Reshaping a minibinder against a bacterial cyclophilin-like protein

The target is a bacterial cyclophilin-like domain-containing protein: MFKPALLALASLAAVPFWSISADTGGIKVKITTGNQVMTATFYNNATTRELISRFPLTLPMEDLYNREMCYRFPEALPANELQTSGYEVGDIVYWAPRHSFVIMYEQNGERISNLQKIGRIHSGVGVFRHTGNADVTFEVAN

The starting design is a 64-residue minibinder: MMTKKERKKEKARKAVVKLQKEIKLLKKERKKQRKEKGKASPEVEEAIWVNESEAARILAYLKP

The site spans strands and loops of the target, where Tyr65, Trp95 and Pro97 offer packing surfaces among charged residues such as Arg67, Arg98 and Glu110. The binder lays its second helix across this patch, while its first helix reaches the target's Asn66.

All structures and changes in binding here are predicted, not measured. Each trial alters the parent, meaning the best design so far.

Trial 1. Were the binder to take on asparagine in place of Ala60, the predicted result would be a large improvement in binding. On the second helix, alanine simply rests against the target's Glu110. Asparagine keeps that contact and adds a hydrogen bond, so its amide probably suits this acidic neighbor better. The change is carried forward.

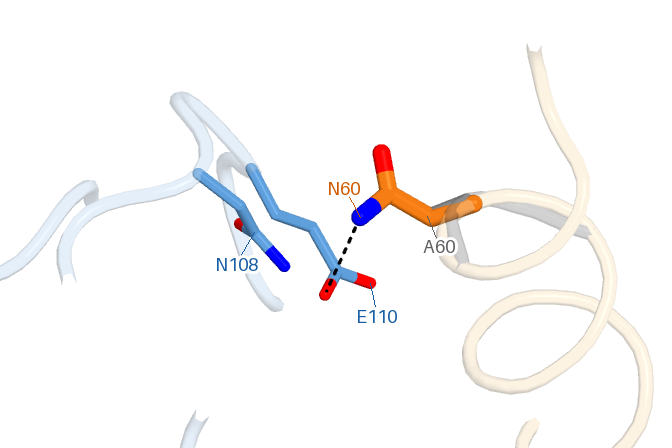
Asparagine (orange) in place of Ala60 (gray), with the target's Asn108 and Glu110 in blue. The close-ups each come from a single predicted structure, whose polar contacts are dashed; only those that persist from model to model count as bonds in the text.

Trial 2. Threonine in place of Trp49, with tyrosine in place of Glu54, is worth a look because it is predicted to impair binding severely. In the parent, Trp49 covers the target's Ala96, Pro97 and Asn114, and Glu54 forms a salt bridge with the target's Arg98. The variant cannot be placed reliably, and losing either the broad ring or the charge could be responsible.

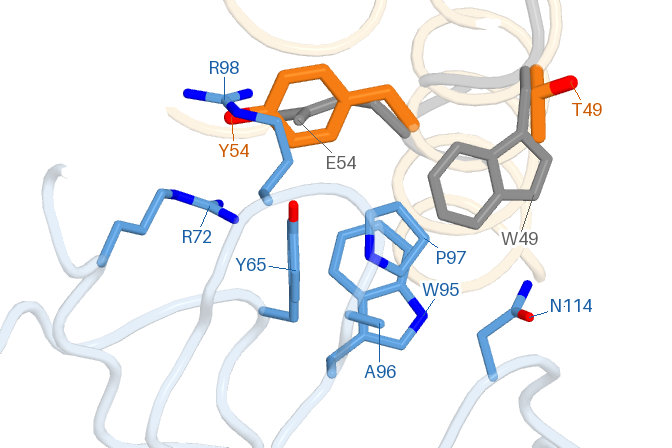
Tyrosine at 54 and threonine at 49, overlaid on the parent's pose near the target's Pro97 and Arg98.

Trial 3. For the binder carrying leucine in place of Ser53, tryptophan in place of Arg57, methionine in place of Ile58 and leucine in place of Lys63, predicted association is strongly disfavored relative to the parent. Tryptophan spreads over more of the target but trades a salt bridge to its Glu110 for a hydrogen bond. Leucine at 53 loses the target's Pro97, methionine still meets its Tyr65, and loop position 63 stays unengaged. The added bulk may fit poorly, though no single change can be blamed.

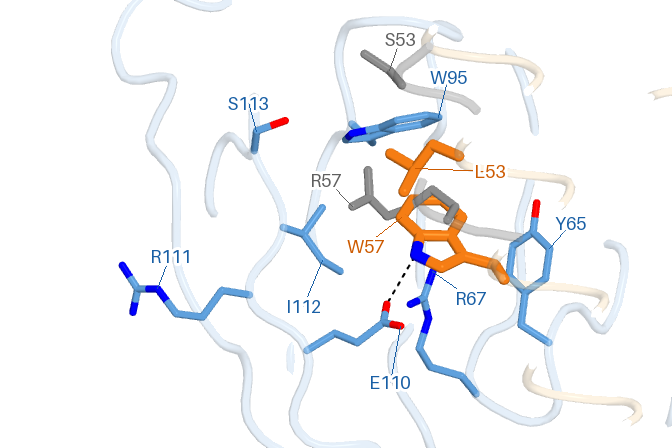
Tryptophan at 57 and leucine at 53, with the target's Tyr65, Trp95 and Glu110.

Trial 4. With glutamate in place of Lys5 and histidine in place of Glu46, the expected result would be better binding. Neither old residue has a steady partner. Glu5, on the first helix, now hydrogen-bonds to the target's Asn66, while His46, on the second, makes no lasting contact at this stage. The new bond is a plausible cause, but the changes are not tested separately. Both enter the parent.

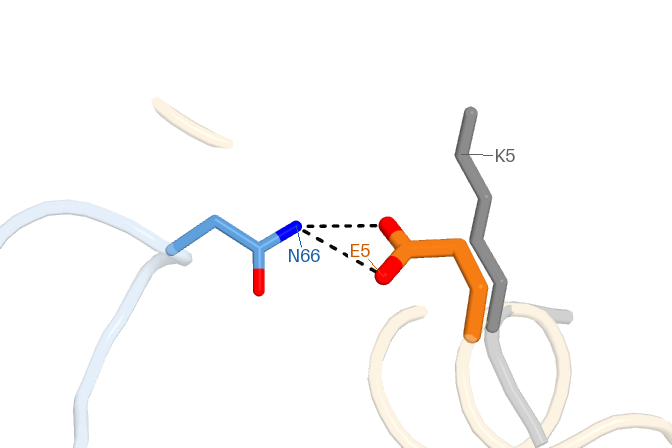
Glutamate in place of Lys5, beside the target's Asn66.

Trial 5. Glycine in place of Glu54, methionine in place of Arg57, leucine in place of Ile58 and tryptophan in place of Tyr61 merit a look, because together they sharply weaken modelled binding. The parent's Glu54 now pairs with the target's Arg72 and Arg98, and its Arg57 with the target's Glu110. This variant removes both charges and alters two residues lying against the target's Tyr65. No dependable pose emerges to separate these effects.

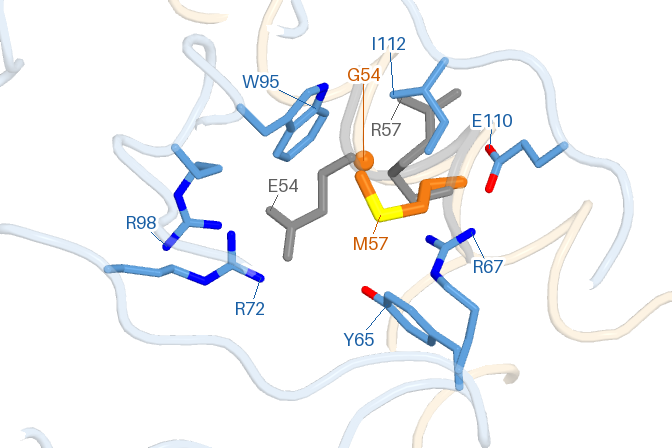
Methionine at 57 and glycine at 54, overlaid on the parent's pose near the target's Arg72, Arg98 and Glu110.

Trial 6. For the binder carrying only methionine in place of Arg57, computed association is far less favorable than the parent's. Methionine keeps contact with the target's Trp95 and removes a positive charge near its Arg67, but gives up the salt bridge to its Glu110 and the packing against its Ile112. Gains elsewhere, including a salt bridge from the binder's Lys11 to the target's Glu62, apparently fail to compensate.

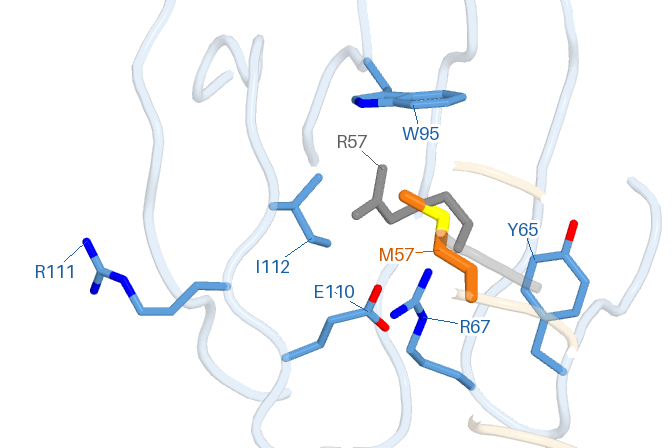
Methionine in place of Arg57, with the target's Arg67, Trp95, Glu110 and Ile112.

Trial 7. Were the binder to adopt alanine in place of Glu5, phenylalanine in place of Lys8, serine in place of Glu54 and lysine in place of Arg57, a large loss of binding would be predicted. The first two changes remove side chains that hydrogen-bond to the target's Asn66. Lysine preserves the charge at 57, but serine cannot replace the salt bridges at 54. The pose is uncertain, so these remain possible explanations.

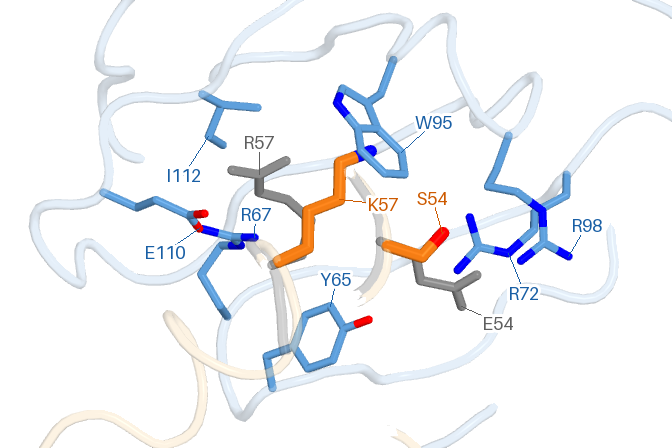
Lysine at 57 and serine at 54, overlaid on the parent's pose near the target's Arg72, Arg98 and Glu110.

Trial 8. Methionine in place of Val50 deserves a look because it greatly impairs predicted binding. Both side chains reach from the second helix to lie against the target's Arg98, so the contacts do not explain the loss. A longer, more flexible chain may be harder to accommodate here.

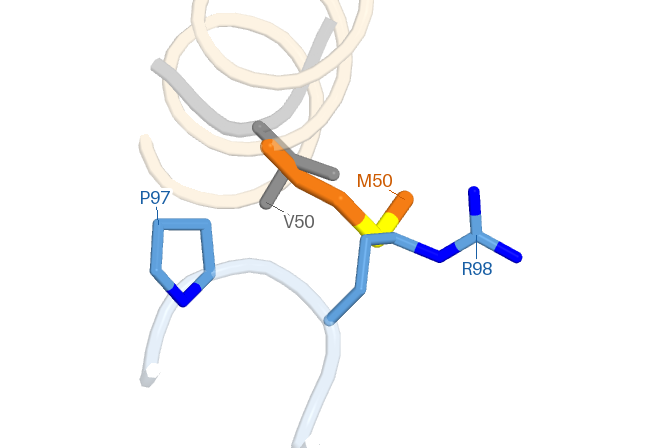
Methionine in place of Val50, beside the target's Pro97 and Arg98.

Trial 9. With tyrosine in place of Trp49, methionine in place of Ser53, lysine in place of Arg57 and isoleucine in place of Tyr61, modelled association falls far behind the parent's. These positions form a stripe along the second helix, meeting the target's Pro97, Trp95 and Tyr65. Reshaping the whole stripe may spoil the fit, but there is no trustworthy pose to inspect.

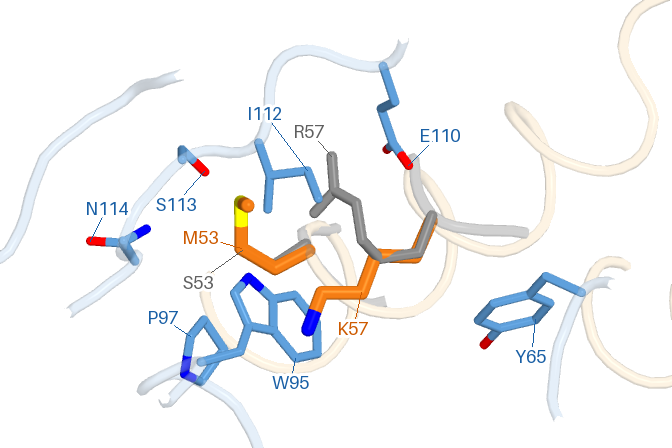
Lysine at 57 and methionine at 53, overlaid on the parent's pose near the target's Trp95, Pro97 and Glu110.

Trial 10. Were the binder to take on histidine in place of Lys8 and methionine in place of Arg57, the computed result would be a loss of binding. Lysine hydrogen-bonds to the target's Asn66, whereas histidine nestles against the target's Asp63 and Leu64 and bonds to the backbone of its Tyr65 and Asn66. The binder's Lys4 also engages the target's Asp63, Asn66 and Tyr105. Methionine meets the target's Tyr65 and Trp95 but again lacks the salt bridge. The loss is milder than with methionine alone, suggesting that histidine helps.

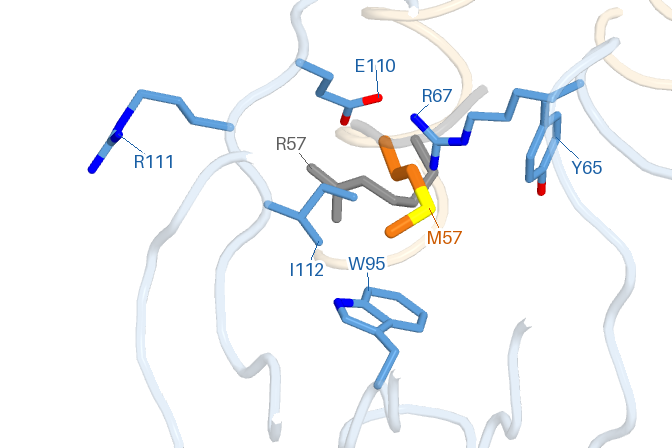
Methionine in place of Arg57, with the target's Tyr65, Trp95 and Glu110.

Trial 11. Glutamate in place of Val50 is worth examining because it is expected to weaken binding. Valine's packing against the target's Arg98 gives way to a salt bridge, and the binder's Asn51 gains a hydrogen bond to the same arginine. These attractive contacts leave the loss unexplained. Perhaps another acid near the binder's Glu54 costs more than the pairing returns.

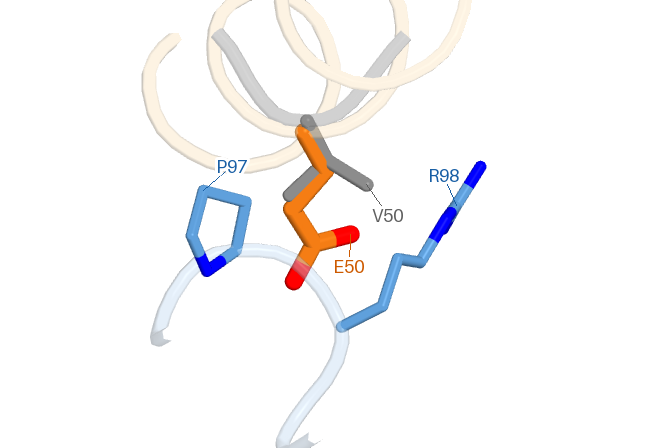
Glutamate in place of Val50, beside the target's Pro97 and Arg98.

Trial 12. For the binder carrying glutamine in place of Glu54 and lysine in place of Tyr61, predicted association is heavily disfavored relative to the parent. Glutamine keeps glutamate's shape without the charge that complements the target's Arg72 and Arg98, and lysine removes an aromatic partner for the target's Tyr65. Either could matter, and the variant finds no convincing placement.

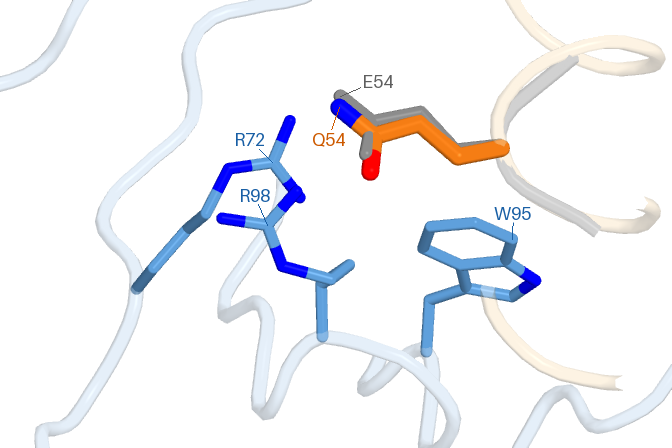
Glutamine in place of Glu54, overlaid on the parent's pose near the target's Arg72, Trp95 and Arg98.

Trial 13. With valine in place of Trp49, the modelled result would be a large loss of binding. Valine holds none of tryptophan's contacts with the target's Ala96, Pro97 and Asn114. The binder's Ser53, Arg57 and Asn60 also lose packing, despite new salt bridges from the first helix. The large ring appears to help seat the whole second helix.

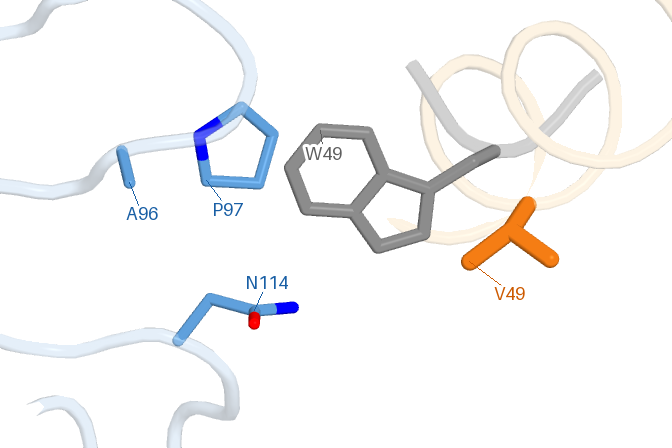
Valine in place of Trp49, with the target's Ala96, Pro97 and Asn114.

Trial 14. Isoleucine in place of Val50, glutamine in place of Glu54, alanine in place of Ile58 and tryptophan in place of Asn60 are worth a look, because together they greatly reduce predicted binding. Tryptophan adds contacts with the target's Asn108 and Gly109, and isoleucine still meets its Arg98. However, glutamine swaps salt bridges for hydrogen bonds, and alanine hardly reaches the target's Tyr65. Gains at the edge may not offset such central losses.

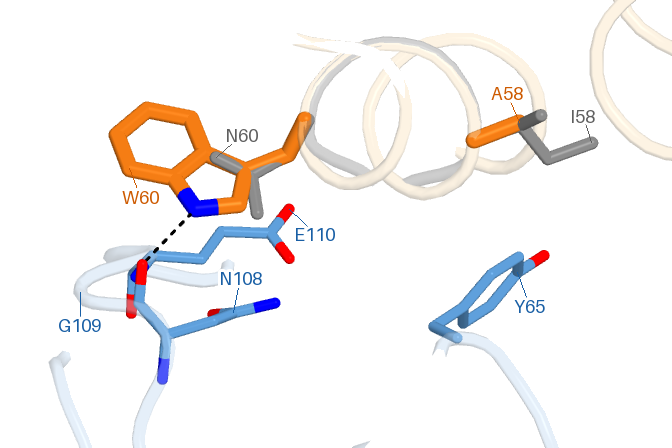
Tryptophan at 60 and alanine at 58, with the target's Tyr65, Asn108 and Glu110.

Trial 15. For the binder carrying aspartate in place of Glu5, leucine in place of Lys8, isoleucine in place of Asn60 and phenylalanine in place of Tyr61, computed association is much poorer than the parent's. Positions 60 and 61 keep their packing against the target's Glu110 and Tyr65. Positions 5 and 8 now only graze the target's Asn66, making their lost hydrogen bonds the most visible suspects.

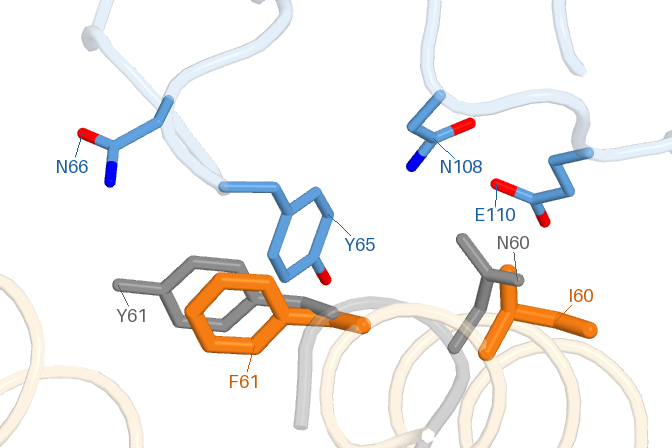
Isoleucine at 60 and phenylalanine at 61, with the target's Tyr65 and Glu110.

Trial 16. Were the binder to take on histidine in place of Lys8, glutamine in place of Glu22, glycine in place of Val50 and methionine in place of Arg57, the predicted result would be improved binding. The binder's His8, Lys4 and Met57 engage much as in trial 10, while its Asn60 leaves the target's Glu110. Since trial 10 falls short of the same parent, the difference lies with Gly50, Gln22 or both. Position 22 has no steady contact before or after, and glycine only brushes the target's Pro97 and Arg98. Removing valine's bulk may let the helix settle differently, though the contacts do not establish this. All four changes are kept.

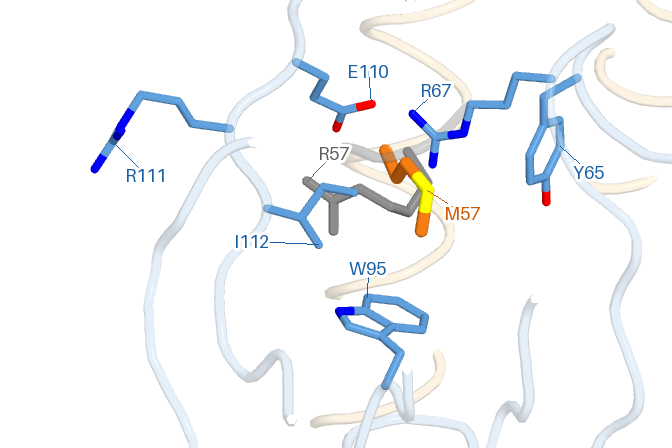
Methionine in place of Arg57, with the target's Tyr65, Arg67, Trp95 and Glu110.

The best design combines trials 1, 4 and 16 and is predicted to bind far better than the start, with a confidently modelled interface: MMTKEERHKEKARKAVVKLQKQIKLLKKERKKQRKEKGKASPEVEHAIWGNESEAAMILNYLKP

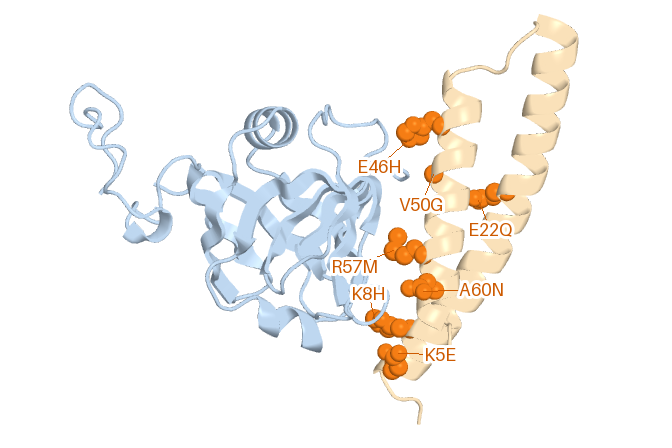
The final complex, with the target pale blue, the binder pale orange and side chains that differ from the start as orange spheres.

On the binder's second helix, the predictions favor a broad tryptophan at 49 over the target's Ala96, Pro97 and Asn114. They also favor a small serine at 53 against the target's Trp95 and Pro97, an acid at 54 for its Arg72 and Arg98, and hydrophobic Ile58 and aromatic Tyr61 against its Tyr65, although these four positions are altered only in combinations. Asparagine at 60 helps early on, but its contact does not persist.

On the first helix, the predictions favor polar partners: Lys4 for the target's Asp63, Glu5 for its Asn66, His8 for the backbone of its Tyr65 and Asn66, and Lys11 for its Glu62. In the final model, His46 on the second helix also reaches the target's Pro97 and His99.

The predictions argue against shrinking the binder's Trp49, neutralizing its Glu54, putting greasy residues at 8, or lengthening position 50 to methionine or glutamate. Position 57 depends on context: arginine is favored over methionine as a lone change, and methionine comes out ahead only alongside His8, Gln22 and Gly50.